Target, a Bro-N domain-containing protein from Campylobacter (possibly a single domain of it): MNKELIFQREGQEIRIIKDESGEPLFCLRDICDSLEMENPANIKNAILKEFEGAILNIHPFQTQGGIQHFTMITEPQLYFMLMRSDKPKARDFRQWVINEVLPSIRKEGSYSVGASNHALRH

Starting design, a minibinder of 69 residues: QSFFDKLDEAMEGLSPEARAKLFLHIIKAFKTGQPPETKDLYEIVLKTDGKEKAEKFAKKFEEIRKKAQ

Here is the predicted structure of the unmutated complex.
């Protein structure tokens, strides 16, 4: 059963779930909205091309219009999406994930911090 | 200035594909406990952006590795 998490960033909600192995999955729509990217289908296509054989997770969330299904992307897929942009907003979002989201999720999972700042300083 | 700030500077001028693949490789390397090797990053940029950009990036990345510790 996936645990739903909501992170707040600059007045916007970013919906995240943990998969069966405890790794984060990010709501693609929320990221696109935060970064003002209007075409999630193009981003999905780019991800599927780069991650050959990947199956994008679909997760139901309650909305004002009832239960809706959203595409969820993995941490590597998120970084792939963000690193394709030169815009400062994408860079700031990447830094937020690395510095705020991943440490929070790792602490709750009782694991050591992974590929974040700790690994880079050794 | 953090490692990721320095990495962003080193990746200036590289294609979106190169930047994405480099970052993915570096993150995977840290998660597996095997530090990223400059030669592997060179090969990524060589295939995406050509020899000139690969040599420039490799030189910048080696500087980052040495100064980081």
């Amino acid at each position: 059963m996936n645990k739903e998490l909501i992170f707040q960033r600059e007045g916007q909600e970013i919906r995240i779930i943990k998969d069966e192995s405890g790794e984060p999955l990010f709501c693609l729509r929320d990221i696109c909205d935060s970064l003002e990217m209007e075409n999630p289908a193009n981003i999905k296509n780019a991800i599927l091309k780069e991650f050959e054989g990947a199956i994008l997770n679909i997760h139901p969330f309650q909305t004002q219009g009832g239960i809706q299904h959203f595409t969820m992307i993995t941490e590597p897929q998120l970084y792939f999406m963000l690193m394709r942009s030169d815009k400062p907003k994408a860079r700031d979002f990447r830094q937020w994930v690395i510095n705020e989201v991943l440490p929070s999720i790792r602490k709750e999972g009782s694991y050591s911090v992974g590929a974040s700042n700790h690994a880079l300083r050794h | 200035q953090s490692f990721f700030d320095k990495l962003d500077e080193a990746m200036e001028g590289l294609s979106p594909e190169a930047r994405a693949k480099l970052f993915l490789h570096i993150i995977k390397a840290f998660k597996t406990g095997q530090p990223p090797e400059t030669k592997d990053l060179y090969e990524i940029v060589l295939k995406t952006d050509g020899k000139e950009k690969a040599e420039k990036f490799a030189k910048k990345f080696e500087e980052i590795r040495k100064k980081a510790q």

The site on the target was largely helical. Its helices supplied the hydrophobic residues Pro76, Tyr79, Phe80, Met83 and Ile98, along with the polar or charged Glu50, Glu75, Arg84, Arg91, Arg94 and Gln95. Loops added Phe51, Ser85 and Asp86, and a strand added Glu23. Every structure and outcome described here was computed, and none was measured. The starting design, which served as the first running best, could not be placed on the target with confidence.

Following A20F in round 1, the binder–target complex showed essentially unchanged predicted binding. The swap replaced a methyl group in the binder's second helix with a large aromatic ring. Neither version had a reliable pose, so no contact could be assigned to either side chain, and Ala20 stayed.

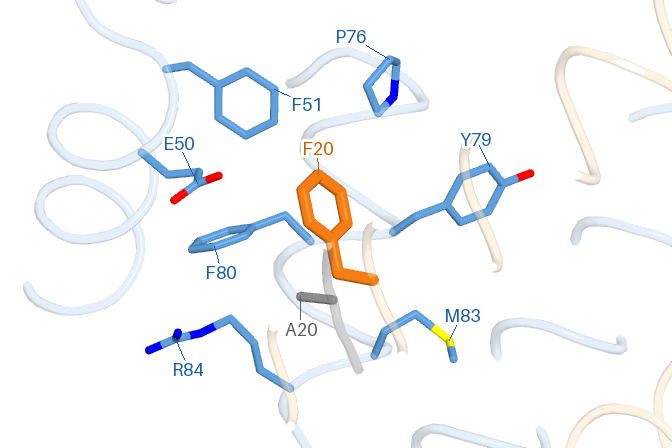
The A20F swap near target Phe51, Tyr79, Phe80 and Met83, with the old side chain in gray, the new one in orange and the target's residues in blue. In every panel, a dashed line is a polar contact in that particular model; the text follows the consensus of the predictions, so the two can differ.

Applied to the running best in round 2, P16D disfavored binding in the prediction. Proline is rigid and nonpolar and often sits well at the start of a helix, as the binder's Pro16 did in the second helix, whereas aspartate is more flexible and carries a charge. With the pose uncertain both before and after, contacts could not explain the decline. The proline was kept.

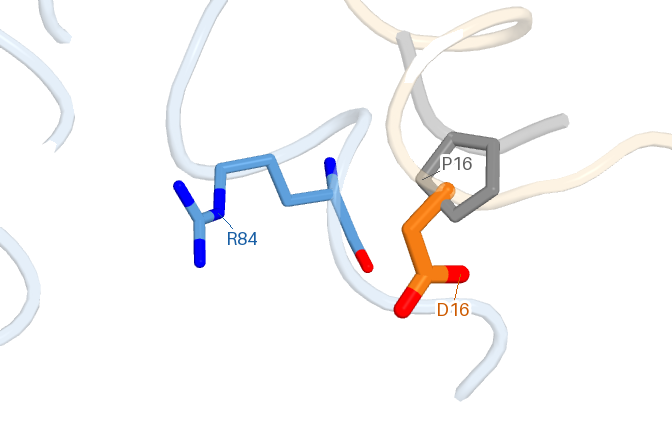
The P16D swap beside target Arg84.

For the F23L variant of round 3, the predicted strength of binding shrank. Leucine kept this position in the binder's second helix hydrophobic but offered less surface than the flat ring of phenylalanine. That lost surface may have mattered, although neither design settled on the target well enough to show where. The swap was dropped.

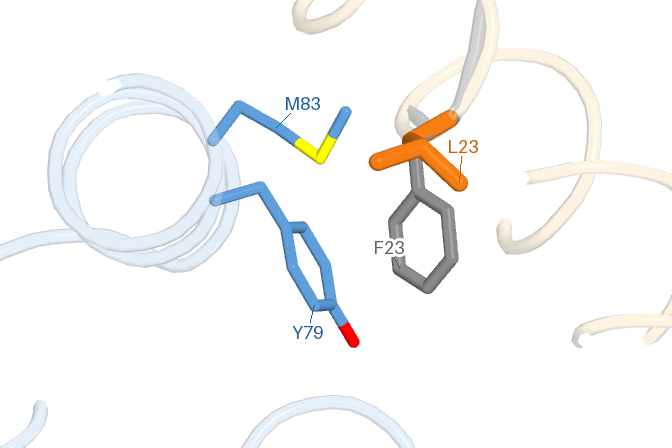
The F23L swap near target Tyr79 and Met83, with the old binder laid onto the new pose.

Round 4 tested F23Y, and the computed verdict was destabilizing for binding. Tyrosine preserved the ring and added a hydroxyl, a group that is costly to bury without a hydrogen-bonding partner. There was still no dependable pose to inspect, but the two swaps together suggested that binder position 23 preferred a side chain both aromatic and nonpolar. Phe23 remained.

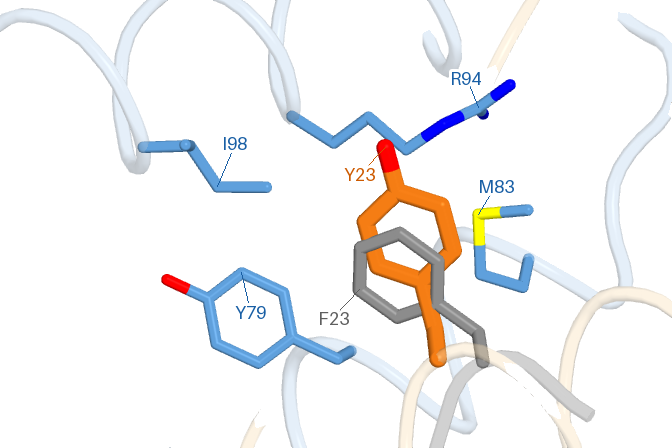
The F23Y swap among target Tyr79, Met83, Arg94 and Ile98.

Following F30I in round 5, the complex showed greatly improved predicted binding. The binder now took up a definite pose, yet the new Ile30, in its second helix, only grazed the target's Tyr111. So faint a contact did not account for so large a gain. One possibility is that the smaller side chain relieved crowding and let the rest of the helix seat itself. The variant became the running best, and Ile30 was carried forward.

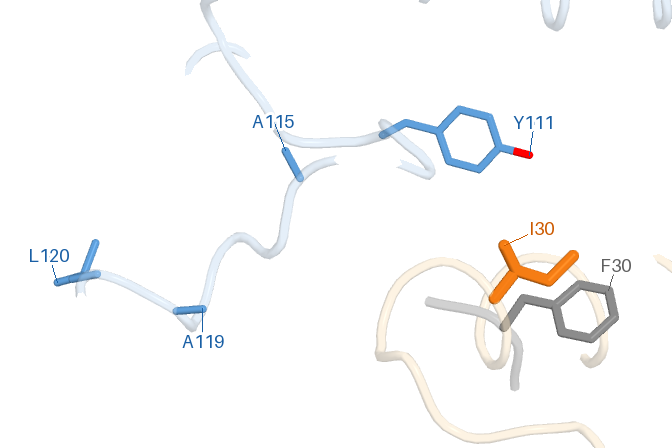
The F30I swap near target Tyr111, Ala115, Ala119 and Leu120.

Applied to the running best in round 6, T48V favored modelled binding. Position 48 lay in the binder's third helix and made no lasting contact with the target as either threonine or valine, so the interface offered no explanation. The two side chains have nearly the same shape, with a methyl in valine where threonine has a hydroxyl, and the extra hydrophobicity may have firmed up the binder's own fold. Val48 joined Ile30 in the running best.

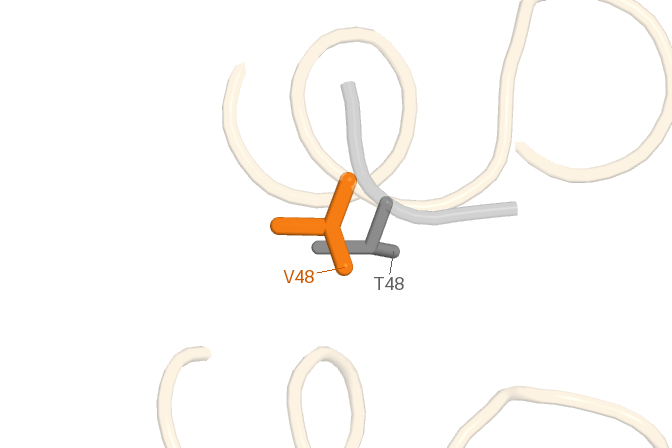
The T48V swap, with no target residue close enough to be drawn.

For the I27L variant of round 7, the expected strength of binding shrank sharply. Ile27, in the binder's second helix, had rested against the target's Tyr79, and with leucine in its place the binder no longer had a trustworthy pose. The two residues are isomers of similar hydrophobicity, which pointed to shape as the likely cause. Leucine forks one carbon farther from the backbone, perhaps where there was little room. The swap was discarded.

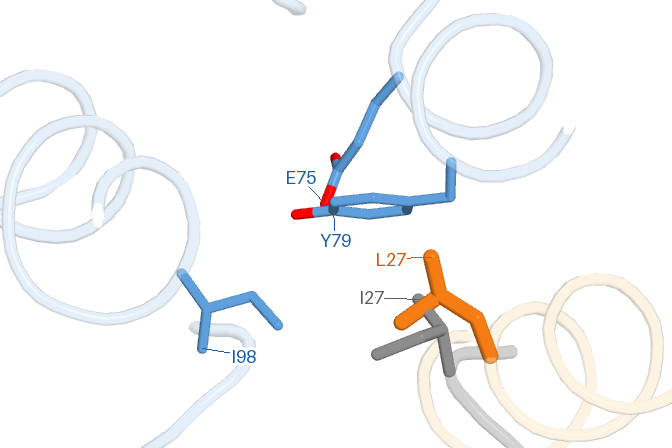
The I27L swap near target Glu75, Tyr79 and Ile98.

The swap in round 8 was D8L, and it was computed to be strongly destabilizing for binding. From the binder's first helix, Asp8 had formed salt bridges with the target's Arg91 and Arg94. Leucine could pair with neither, and the pose became uncertain. The likely lesson was that these neighboring positive charges needed an acidic partner, for which hydrophobic surface was no substitute. Asp8 was retained.

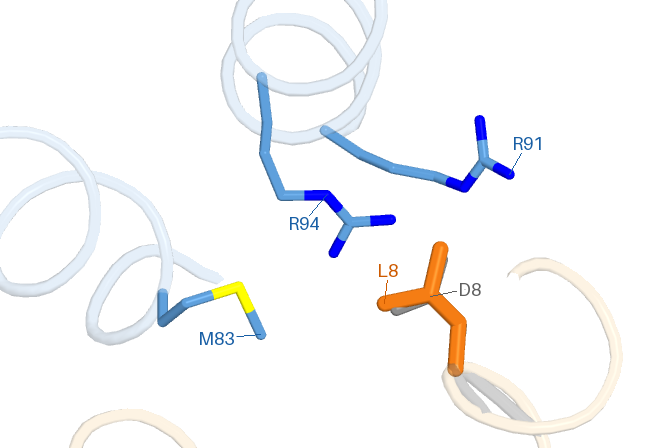
The D8L swap near target Met83, Arg91 and Arg94, with the variant laid onto the earlier design's pose.

Following F23L in round 9, now made in the design carrying Ile30 and Val48, the complex showed severely impaired predicted binding. This time the starting contacts were visible: the binder's Phe23 lay against the target's Tyr79, Met83 and Arg94. The leucine variant had no reliable placement. A broad ring can meet aromatic, sulfur-containing and arginine side chains at once, and leucine was probably too small to span them. The tight surroundings might also have left no place for the tyrosine hydroxyl of round 4. Phe23 stayed.

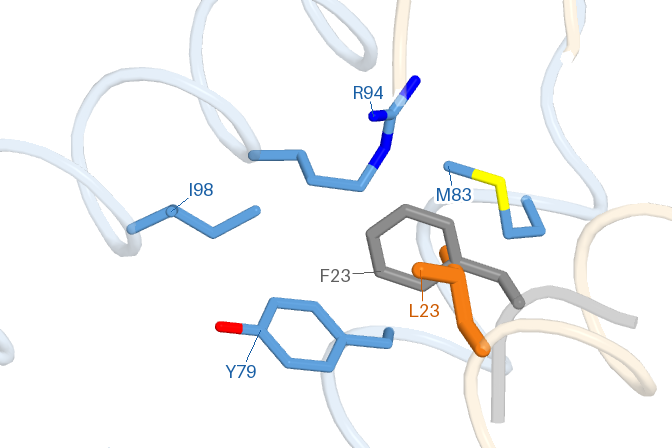
The F23L swap among target Tyr79, Met83, Arg94 and Ile98.

Applied to the running best in round 10, D5Y heavily disfavored binding in the model. Asp5 sat one turn from Asp8 on the binder's first helix and made its own salt bridge with the target's Arg91. With tyrosine there, the binder could not be positioned confidently. Although an aromatic ring can stack against arginine, it apparently could not replace a compact negative charge here, and the swap was rejected.

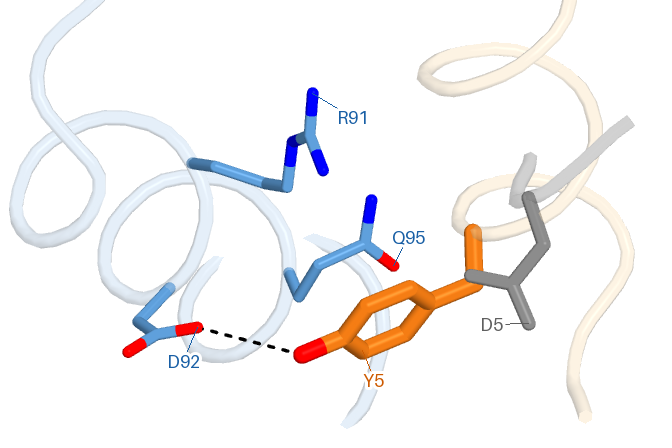
The D5Y swap near target Arg91, Asp92 and Gln95.

For the R19K variant of round 11, the computed strength of binding fell steeply. Arg19, in the binder's second helix, had made a hydrogen bond to the backbone of the target's Met83 and a salt bridge with Asp86. Lysine kept the positive charge but merely brushed Met83, and the salt bridge from the binder's Lys21 to the target's Glu50 vanished as well. Charge alone was evidently not enough. Arginine's longer reach and branched, hydrogen-bonding tip probably let it hold both partners, and it was kept.

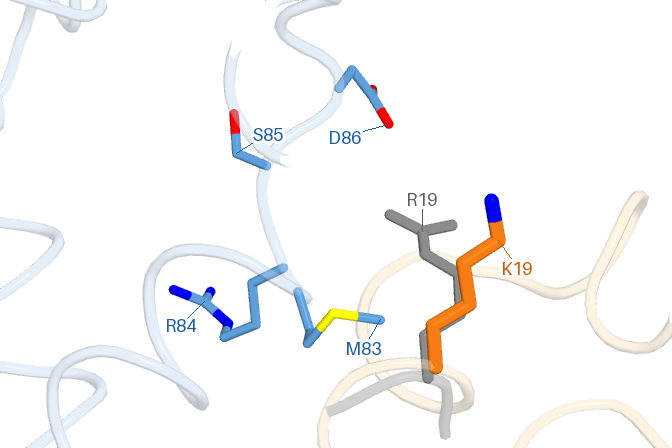
The R19K swap beside target Met83, Arg84, Ser85 and Asp86.

Round 12 brought F3Y, which was predicted to be highly destabilizing for binding. Phe3, in the binder's first helix, had no persistent contact with the target, yet adding a hydroxyl left the complex without a dependable pose. The contacts did not explain this. The ring may have served the binder's internal packing, where a polar group would be unwelcome. The running best did not change.

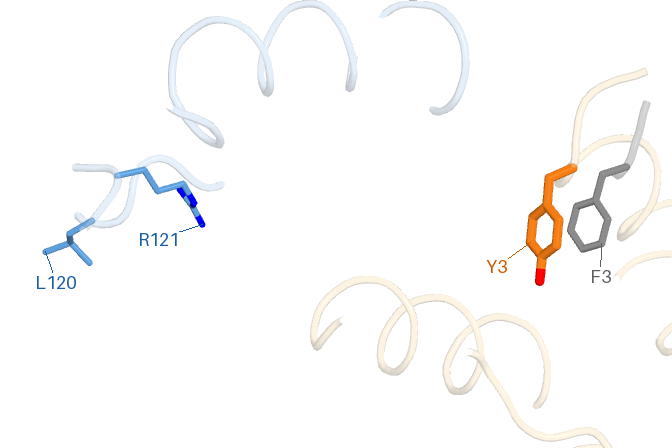
The F3Y swap near target Leu120 and Arg121.

Following I27M in round 13, the complex showed improved modelled binding. The binder's Ile27 had packed against the target's Tyr79, and methionine kept that contact while also reaching Ile98. Its long, unbranched side chain could presumably bend through a space that did not suit the forked end of leucine in round 7. Hydrophobic residues of similar size thus gave opposite results at one position. Met27 was carried into the running best alongside Ile30 and Val48.

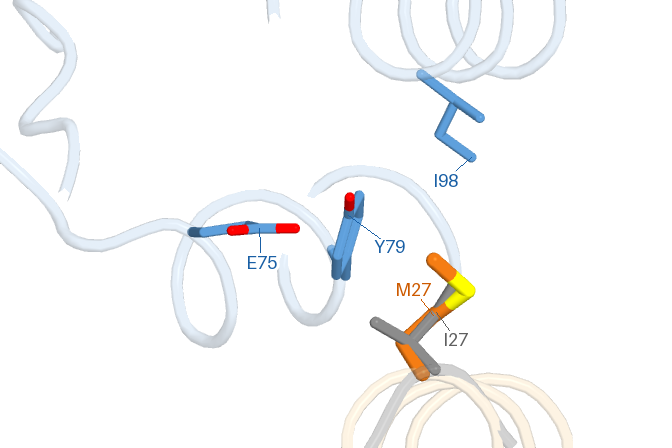
The I27M swap near target Glu75, Tyr79 and Ile98.

Applied to the running best in round 14, L24H strongly disfavored predicted binding. Leu24, in the binder's second helix, had nestled against the target's Phe51, Pro76 and Phe80, whereas histidine touched only Pro76. The effects spread: the binder's Phe23 gained contact with Ile98, but its Met11 lost contact with Met83. A polar, flat ring seemed a poor match for this hydrophobic patch and may have shifted the whole binder. Leu24 was retained.

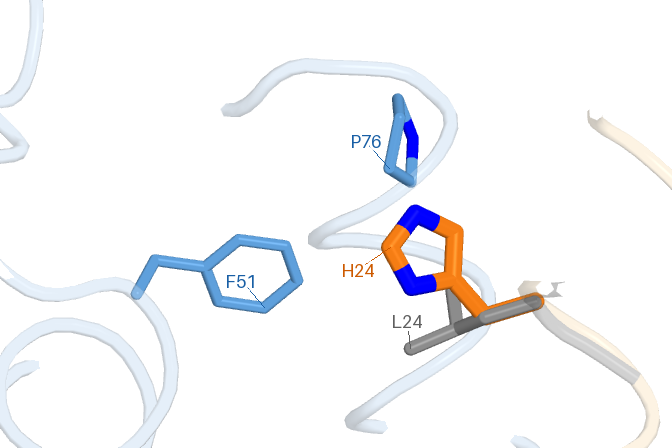
The L24H swap beside target Phe51 and Pro76, with the old binder laid onto the new pose.

For the R19E variant of round 15, the expected strength of binding shrank. Reversing the charge removed the binder's links from position 19 to the target's Met83 backbone and Asp86, and the glutamate paired with Arg91 instead. Elsewhere, the binder's Lys31 lost its salt bridge with the target's Glu75. The new ion pair apparently did not repay these losses. Like lysine, glutamate failed to reproduce the arginine's interactions, and Arg19 stayed.

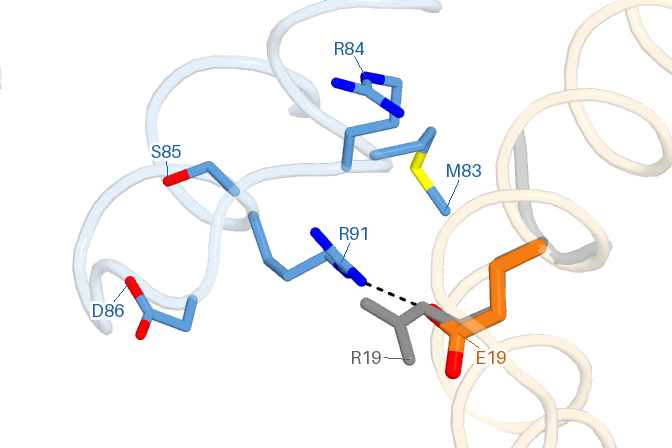
The R19E swap near target Met83, Asp86 and Arg91.

In round 16, F23L was made in the design that included Met27, and the computed verdict was strongly destabilizing for binding. The binder's Phe23 had still been packed against the target's Tyr79, Met83 and Arg94, and the leucine version again lacked a credible pose. The added reach of Met27, one helical turn away, evidently could not make up for the missing ring. The swap was set aside.

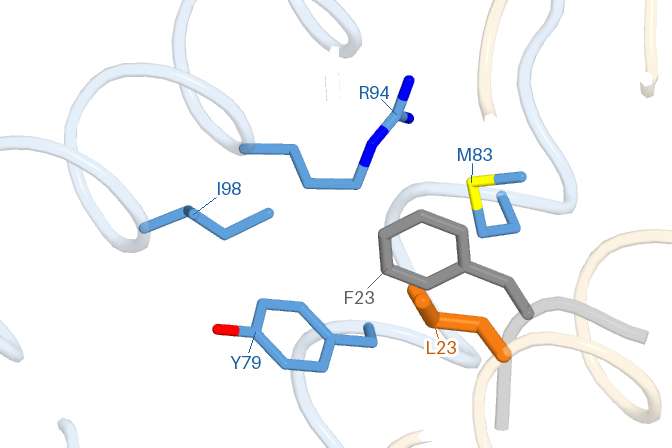
The F23L swap in the Met27 design, near target Tyr79, Met83, Arg94 and Ile98.

Following P16I in round 17, the complex showed greatly impaired predicted binding. The binder's Pro16 had leaned on the target's Arg84, and with isoleucine the placement became unreliable. Since both a charged replacement in round 2 and a hydrophobic one here fared worse, polarity was unlikely to be the whole explanation. Proline's compact ring, or its constraint on the start of the helix, was the more plausible requirement, and it was kept.

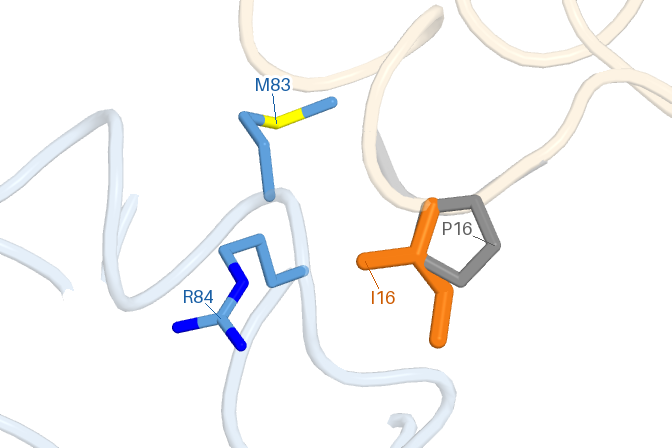
The P16I swap near target Met83 and Arg84, with the variant laid onto the earlier design's pose.

Applied to the running best in round 18, F4E severely disfavored modelled binding. Phe4, in the binder's first helix, had covered the target's Gln95 and Ile98, and the glutamate variant found no well-defined pose. Acidic residues suited nearby positions 5 and 8, which met arginines, but here the swap probably put a charge against nonpolar surface while removing the ring that had shielded it. Phe4 remained.

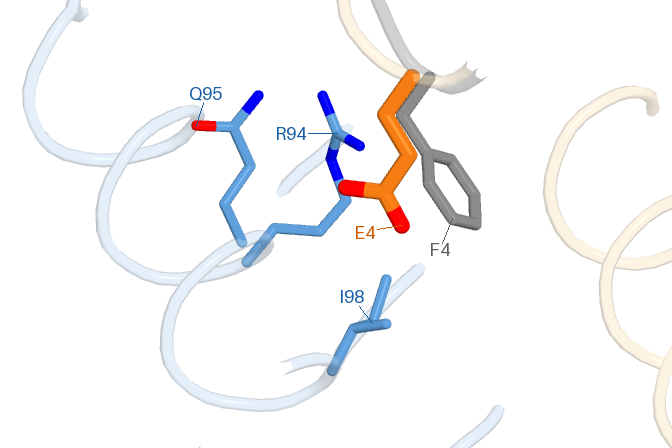
The F4E swap near target Arg94, Gln95 and Ile98.

The best design overall was that of round 13, F30I+T48V+I27M. It had a confidently modelled interface and far better predicted binding than the starting design.

Final design: QSFFDKLDEAMEGLSPEARAKLFLHIMKAIKTGQPPETKDLYEIVLKVDGKEKAEKFAKKFEEIRKKAQ

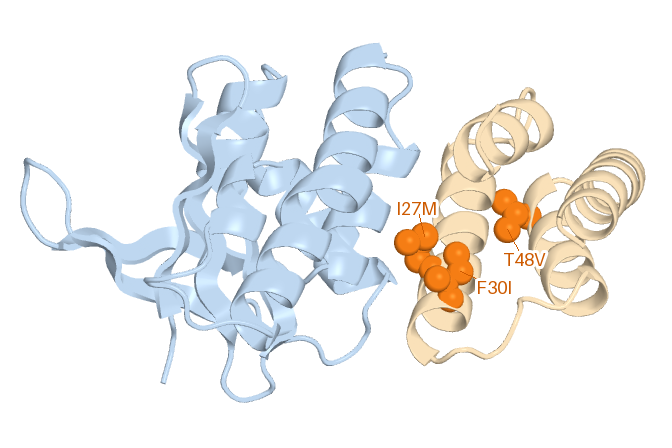
The whole final complex, with the target in pale blue, the binder in pale orange and the side chains that differ from the start as orange spheres.

For this target, the predictions favored a hydrophobic center supplied mainly by the binder's second helix. It called for an unmodified phenyl ring at position 23 against the target's Tyr79, Met83 and Arg94, a leucine at 24 against Phe51, Pro76 and Phe80, and a flexible methionine at 27 reaching Tyr79 and Ile98. Phe4 extended this surface over the target's Gln95 and Ile98, and Pro16 was preferred beside Arg84. The binder's Met11 and Ala20 also lay against Met83 and Phe80, respectively, though the first was never varied and the second only before a pose emerged.

Around that center, the predictions favored matched charges: acidic side chains at binder positions 5 and 8 for the target's Arg91 and Arg94, and arginine specifically at 19 for Asp86 and the Met83 backbone. The binder's Lys21 paired with Glu50 and its Lys31 with Glu23 and Glu75, although neither was tested directly. Ile30, Val48 and Phe3 were preferred despite little or no target contact. The changes to avoid, by these predictions, were polar or charged groups at the hydrophobic contacts, uncharged replacements for the aspartates, loss of the proline, and seemingly conservative swaps that altered a fitted shape, such as leucine at 23 or 27 and lysine at 19.